User: Which surface of the Bacillus RNA-binding protein Hfq does this antibody Fv cover?

Target: MEETKLKVLQKERNRNRNRNRNTVSLQEKLLQEAMQEKKNVTLILLKGFHIKGTIQGYDLYSILIEAEGKQQLVYKHAISTIRF

Starting design: VH: QVQLVQSGAEVKKPGASVKVSCKASGYTFKNHHMSWVRQAPGQGIEWMGWILPLVDHTNYAQKVQGRVTMTTDRSTSTAYMDLRSLRSDDTAVYYCARGPRMVFPDGGESPAFDVWGQGTTVTVSS VL: DVVMTQSPLSLPVTLGQPASISCRSSQSLLHEQYGNLLNWFQQRPGQSPRRLIYKVSNRASGVPDRFSGSGSGTDFTLKISRVEAEDVGFYYCMQSLTLPLTFGGGTKVEIK

Computed backbone of the complex, before any changes:
């Protein structure tokens, strides 16, 4: 009984971790899809500025976005929301 | 075949500046961050910052912020690190190292710091 | 900044014997998409560093299979199954999760 209860709690923790990984994987997939399809996206910055443009590239730390013919590198730490 | 070749050793006095070059070959220079790190004698390795040549965007470590300028020349595939107001504790071997590649529509990722330059010794002495 | 602490600082080893180097980070290095972003570098005497291991356990091209990495979260280990003469030098861990990138203090491996 005690071991069964413990295994259920561990399974719930593992399911929650996997769900979070899948969410982040879906976000990575959305970045890749938006870039490949040249979608207009909106980056909402922590300071409240909005940048509308097309994602040209990204890495672990940043997103390269083209807006109004100019490319700029925006660090993910400065972004609150990406609207696809 | 991917190669980073740095400029030669420098001896400087306190208060001077030094500019170290790093010529890259064998890959698409503009698409990778170029990192600069340093290693003081008998000490560990310190990351100074990096630059993405595609857009000339820099990120500097706080310890050297205000004294360092990193630039590139895309036509020669060369990165530069200029450190000003030199002090004796800036004595170190300075390395360039290839940073991560941006993910583009054509794909392609590479692990960070997979290629290093040979190092440039900078000695600051009175 | 993420502090990286290595132990031991000095590791004398007999040829053909195993060596083990510990690296501890001040915070978890787990990235939700990419796993633990912990790297190992080797610096032979008089040479620039070279990458041995990335993402904890992936050997870089040309690195012999006697080198292996393990660990997760905040605790990581580099192992050399049988130390050879060319393995003498310094070993550094590095976290690549967040800027600034930070290195451990290094471990000197030498033949006793």
């Amino acid at each position: 009984m005690e071991e069964t209860k413990l295994k259920v709690l561990q399974k719930e923790r593992n399911r929650n971790r996997n769900r979070n990984r899948n969410t982040v994987s879906l976000q990575e997939k959305l970045l890749q899809e938006a870039m490949q399809e040249k979608k207009n996206v909106t980056l909402i910055l922590l300071k409240g500025f909005h940048i509308k443009g097309t994602i040209q590239g990204y890495d672990l730390y940043s997103i390269l976005i083209e807006a109004e013919g100019k490319q700029q590198l925006v660090y993910k730490h400065a972004i609150s929301t990406i609207r696809f | 075949q991917v190669q980073l070749v740095q400029s030669g050793a420098e001896v400087k006095k306190p208060g001077a500046s030094v500019k170290v070059s790093c010529k890259a070959s064998g890959y698409t220079f503009k698409n990778h961050h170029m990192s600069w790190v340093r290693q003081a004698p008998g000490q560990g390795i310190e990351w100074m910052g990096w630059i993405l040549p595609l857009v000339d965007h820099t990120n500097y470590a706080q310890k050297v912020q205000g004294r360092v300028t990193m630039t590139t020349d895309r036509s020669t595939s060369t990165a530069y690190m200029d450190l000003r107001s030199l002090r004796s504790d800036d004595t170190a071997v300075y390395y360039c190292a290839r940073g991560p590649r941006m993910v583009f529509p054509d794909g392609g990722e590479s692990p960070a710091f997979d290629v290093w330059g040979q190092g440039t010794t900078v000695t600051v002495s009175s | 900044d993420v502090v990286m602490t290595q132990s031991p600082l000095s590791l004398p080893v007999t040829l053909g014997q195993p060596a083990s180097i510990s690296c501890r980070s001040s915070q978890s290095l787990l990235h939700e998409q990419y796993g633990n972003l912990l790297n190992w570098f080797q610096q032979r005497p008089g040479q620039s560093p070279r990458r041995l291991i990335y993402k904890v356990s992936n050997r870089a091209s040309g690195v012999p299979d006697r080198f292996s990495g393990s660990g997760s979260g905040t605790d990581f280990t580099l192992k050399i199954s049988r130390v050879e003469a060319e393995d003498v030098g310094f070993y550094y861990c590095m976290q690549s999760l967040t800027l600034p990138l930070t290195f451990g203090g290094g471990t000197k491996v030498e033949i006793k």

Reply: It covers a patch of strands and a loop, from Gly57 through Asp59, Leu60 and Tyr61 to Leu73 and Tyr75, with helical residues such as Glu28 and Gln36 at the edges. The heavy chain (HC) lies over the strands, while the light chain (LC) meets Leu60, Tyr61 and the area around Ser25. Binder residues always carry HC or LC here, numbered sequentially along each chain; all others are Hfq's.

These structures and outcomes are computed predictions, and real binding may differ. Each round is compared with the reference, the best design so far.

User: What does HC L52R do in CDR-H2?

Reply: It is predicted to impair binding severely. HC Leu52 rests against Leu73, and with arginine the complex cannot be modelled reliably. A long, charged side chain probably suits this hydrophobic spot poorly.

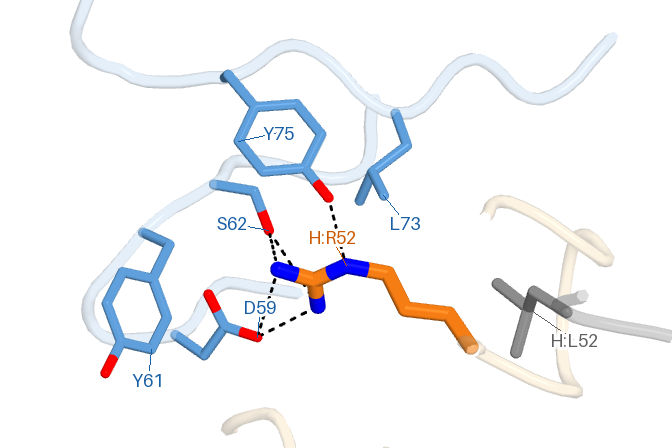
HC L52R near Asp59, Leu73 and Tyr75, with the old side chain gray, the new one orange and target residues blue. The close-ups each come from a single predicted structure, whose polar contacts are dashed; the description keeps to bonds found in a majority of the models.

User: And LC T98I, in CDR-L3?

Reply: Predicted binding is essentially unchanged. LC Thr98 only grazes Tyr61, and isoleucine finds no lasting contact, so the extra hydrophobicity seems to go unused. The starting design remains the reference.

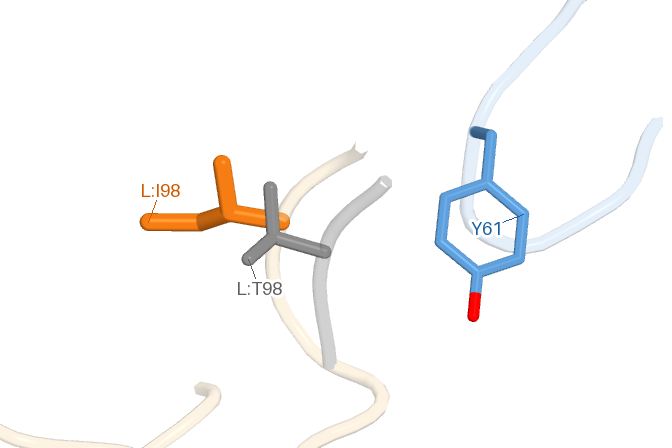
LC T98I beside Tyr61.

User: What about HC L54H+F104W, in CDR-H2 and CDR-H3?

Reply: The pair is predicted to improve binding and becomes the reference. HC Leu54 merely brushes Leu64 and Gln71, whereas histidine hydrogen-bonds to Gln71. HC Phe104 lies on Gly57, and the broader tryptophan also covers Gln56 and Leu64. HC Val55 now meets Leu64 too. Both edits plausibly help, but this round cannot divide the credit.

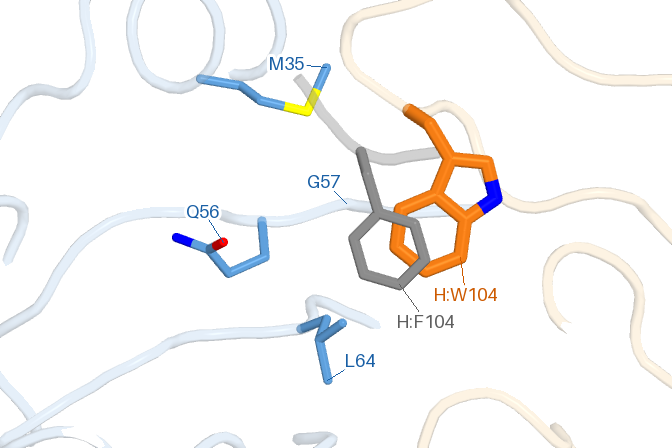
HC F104W with Met35, Gln56, Gly57 and Leu64.

User: How does HC L52F+R101Q fare?

Reply: This combination is expected to impair binding, so it is dropped. Phenylalanine keeps the Leu73 contact, and HC Gln101 in CDR-H3 skims Asp59, where arginine had no stable partner. HC Met102 gains Leu64, but the backbone of HC Pro105 loses its hydrogen bond to Gln36. Either edit could be responsible.

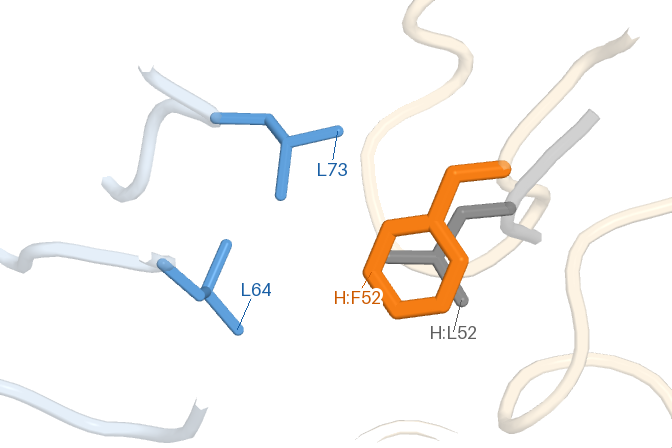
HC L52F with Leu64 and Leu73.

User: What happens with HC M102Y+V103E in CDR-H3?

Reply: Binding is predicted to be greatly impaired, with no dependable placement of the antibody. In the reference, HC Met102 nestles against Gly57, Tyr58, Asp59 and Leu73, while HC Val103 leans on Tyr58 and forms a backbone-to-backbone hydrogen bond with it. A rigid ring may not fit where flexible methionine does, or glutamate may be unwelcome near acidic Asp59.

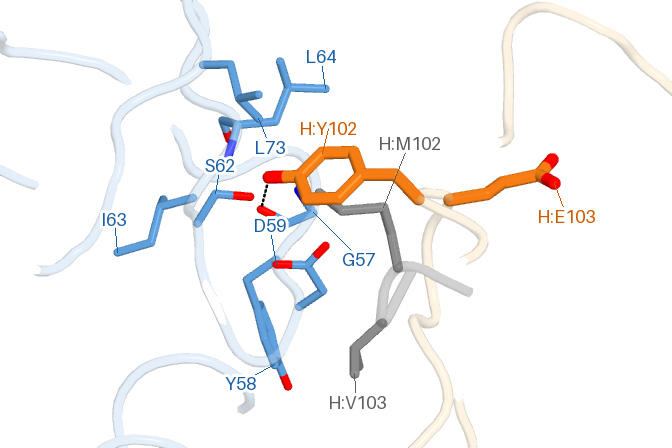
HC M102Y+V103E with Gly57, Tyr58, Asp59, Leu64 and Leu73.

User: And HC M102W+LC G35K?

Reply: These are predicted to impair binding sharply, again leaving no trustworthy complex. LC Gly35 in CDR-L1 has no regular target contact, though replacing a glycine can disturb a loop. Both variants with a ring at HC position 102 fare badly, which suggests crowding, but neither tests that edit alone.

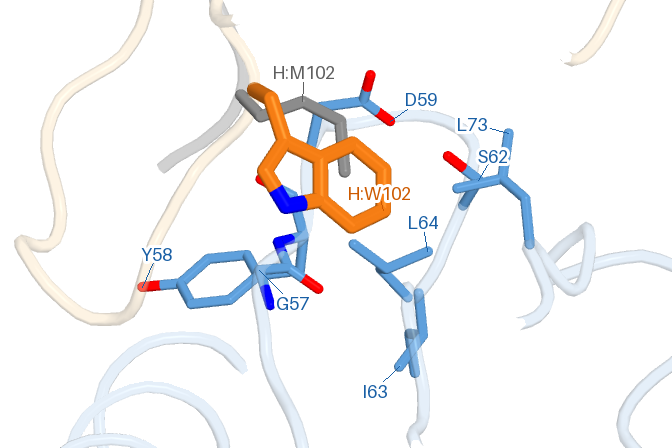
HC M102W, laid onto the earlier design's pose, with Gly57, Tyr58, Asp59 and Leu73.

User: What does LC Q33E do in CDR-L1?

Reply: It makes little difference to predicted binding and is not kept. LC Gln33 touches Ser25 and hydrogen-bonds to Glu28; glutamate instead meets Gln27 and bonds to its backbone. LC Tyr34 loses its bond to Glu28, and HC Glu109 comes near that like charge. The gains and losses appear to cancel.

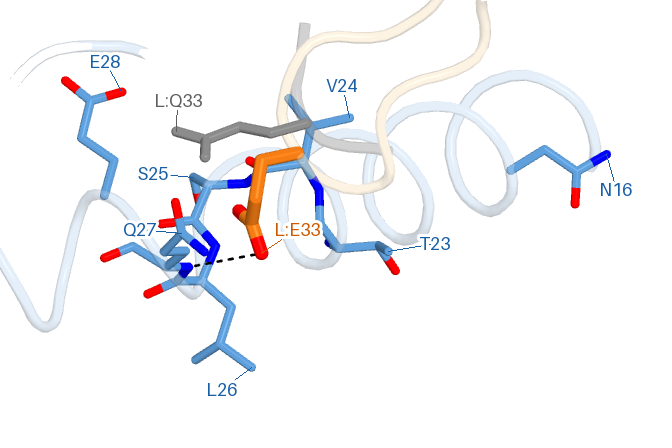
LC Q33E with Ser25, Gln27 and Glu28.

User: How about LC S96Y in CDR-L3?

Reply: Tyrosine here is predicted to impair binding, so serine stays. The backbone hydrogen bond to Tyr61 survives and the ring adds contact with Leu60, yet HC Pro105 loses its bond to Gln36. Added bulk may subtly change how the heavy chain sits.

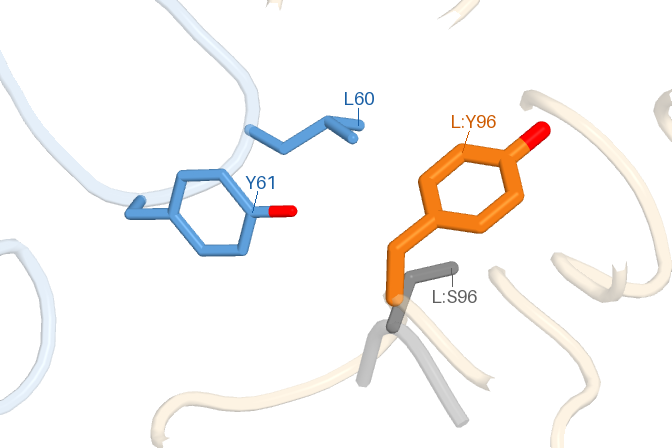
LC S96Y with Leu60 and Tyr61.

User: What comes of LC N58L+L101K?

Reply: Together they are predicted to impair binding heavily. Neither asparagine nor leucine at LC position 58, in CDR-L2, holds a target contact. In CDR-L3, LC Leu101 lightly touches Tyr61 and lysine hydrogen-bonds to it, but the antibody shifts on the target. Burying that charge may cost more than the bond returns, though the edits are not separated.

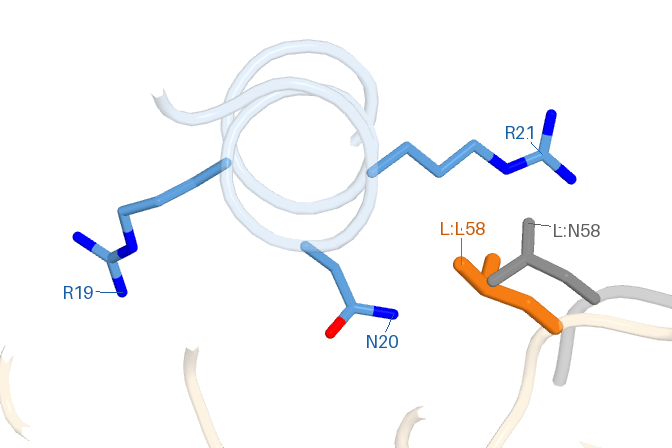
LC N58L with Arg19, Asn20 and Arg21.

User: What about HC P100A in CDR-H3?

Reply: Predicted binding stays about level, and the reference stands. Alanine gives up proline's faint contact with Tyr61. Elsewhere, HC His57 gains a hydrogen bond to Tyr75 while LC Tyr34 loses its bond to Glu28. The proline ring itself seems dispensable.

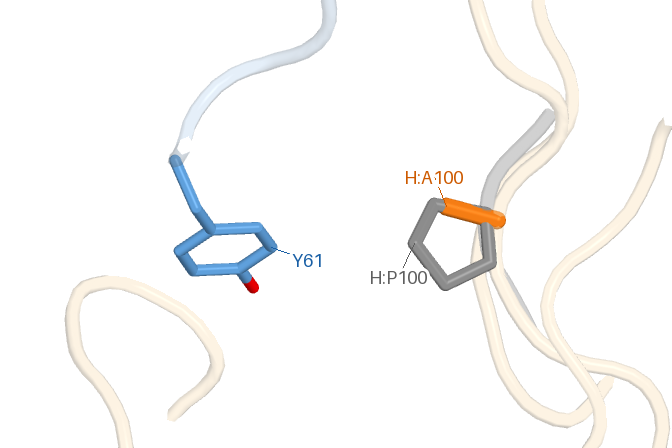
HC P100A beside Tyr61.

User: And HC P100L?

Reply: Leucine is predicted to improve binding, and it joins the reference. It presses against Asp59 and Tyr61, probably filling space that proline and alanine leave open. HC Asn59 gives up its packing against Tyr75, and new hydrogen bonds link LC Gln33 to Gln27 and HC His57 to Tyr75. That last bond also appears with alanine, so leucine's reach is the likelier explanation.

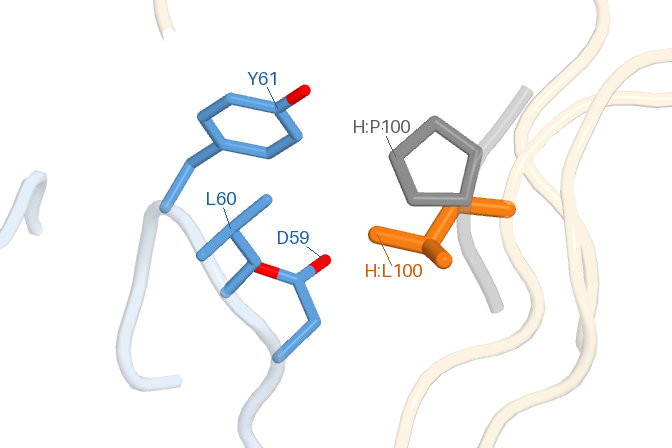
HC P100L with Asp59, Leu60 and Tyr61.

User: What does HC W104F do?

Reply: Restoring phenylalanine is predicted to impair binding. The smaller ring still reaches Gln56 and Leu64, along with Gly57, but the binder repositions. Despite new contacts with Tyr75 and Leu64, HC Met102 leaves Asp59 and HC Pro105 loses its Gln36 bond. This single edit supports keeping tryptophan, whose breadth may steady CDR-H3.

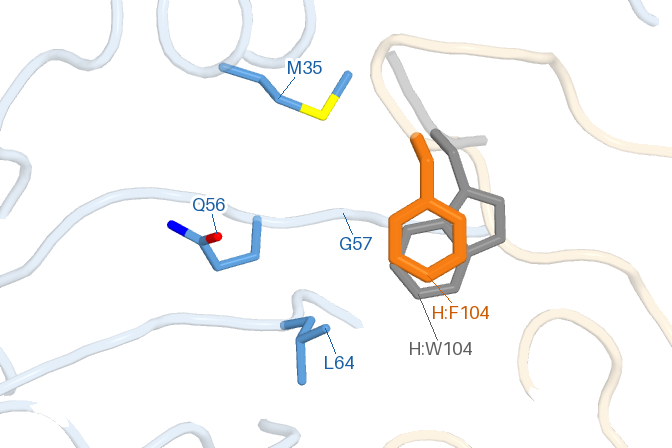
HC W104F with Met35, Gln56, Gly57 and Leu64, the old binder laid onto the new pose.

User: How does HC W104M+LC Q33S compare?

Reply: The prediction is impaired binding, so neither edit stays. Methionine only skirts the surface tryptophan covers, and the same links to Asp59 and Gln36 disappear, although HC Leu52 gains Leu73 and HC Met102 gains Leu64. LC Ser33 keeps glutamine's hydrogen bond to Ser25 but loses the one to Gln27. The result fits a preference for tryptophan, though serine may contribute.

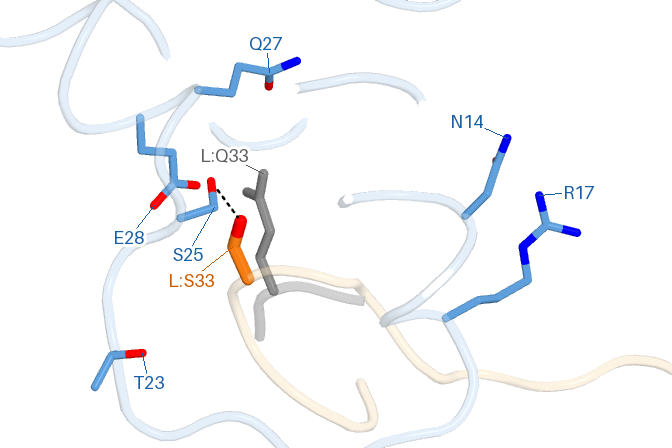
LC Q33S with Ser25, Gln27 and Glu28.

User: And LC L30T, in CDR-L1?

Reply: No appreciable change in binding is predicted. Neither side chain engages Hfq consistently in this comparison, and leucine is retained.

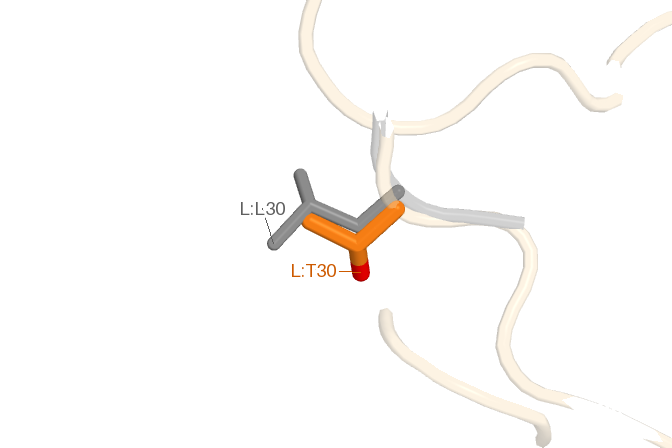
LC L30T, the old binder laid onto the new pose, with no target residue close enough to be drawn.

User: What about HC V103A in CDR-H3?

Reply: This edit is predicted to improve binding and is carried forward. Alanine preserves both the backbone hydrogen bond and the packing with Tyr58. HC Glu109 now lies against Asp59 and bonds to the Leu60 backbone, although it also nears the like-charged Glu28, and LC Tyr34 loses its bond to Glu28. The smaller side chain may let the loop settle, but the local contacts alone do not explain the gain.

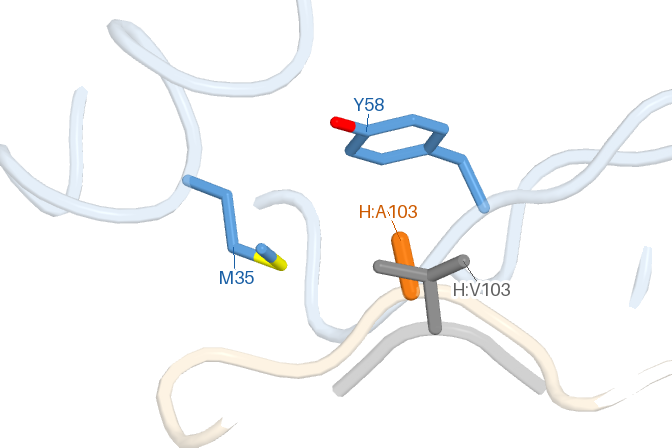
HC V103A with Met35 and Tyr58.

User: Which design comes out best, and what does this target want?

Reply: The best carries HC L54H+P100L+V103A+F104W. It is predicted to bind far better than the start, with a confidently modelled interface.

Final design: VH: QVQLVQSGAEVKKPGASVKVSCKASGYTFKNHHMSWVRQAPGQGIEWMGWILPHVDHTNYAQKVQGRVTMTTDRSTSTAYMDLRSLRSDDTAVYYCARGLRMAWPDGGESPAFDVWGQGTTVTVSS VL: DVVMTQSPLSLPVTLGQPASISCRSSQSLLHEQYGNLLNWFQQRPGQSPRRLIYKVSNRASGVPDRFSGSGSGTDFTLKISRVEAEDVGFYYCMQSLTLPLTFGGGTKVEIK

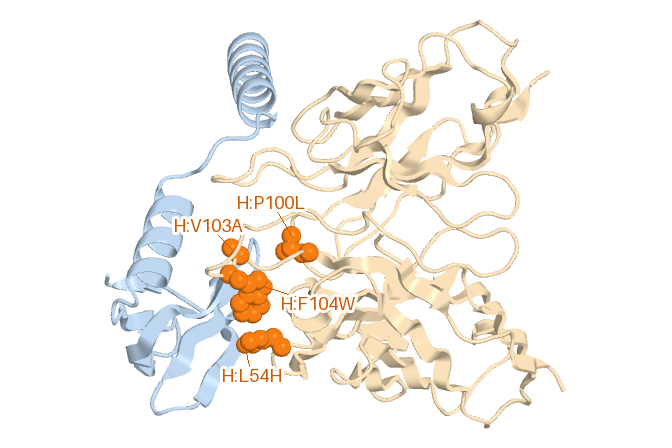
The final complex, with Hfq pale blue, the binder pale orange and side chains that differ from the start as orange spheres.

The predictions favor a closely fitted CDR-H3: hydrophobic HC Leu100 against Asp59 and Tyr61, flexible HC Met102 between Tyr58 and Leu73, small HC Ala103 pairing backbones with Tyr58, and broad HC Trp104 over Gln56, Gly57 and Leu64. Around it, polar HC His33, HC His54 and HC His57 bond to Asp59, Gln71 and Tyr75. LC His31 and LC Tyr34 cover Leu60, and small LC Ser96 offers its backbone to Tyr61. The light chain also reaches Arg19, Asn20 and Asn22 in the final model.

The predictions disfavor arginine at HC position 52, tyrosine at LC position 96 and smaller replacements for HC Trp104. On evidence from paired edits only, they also caution against rings at HC position 102, glutamate at HC position 103 and lysine at LC position 101. Loss of the bond between HC Pro105 and Gln36 repeatedly accompanies weaker predicted binding, so a new contact is best judged alongside what it displaces.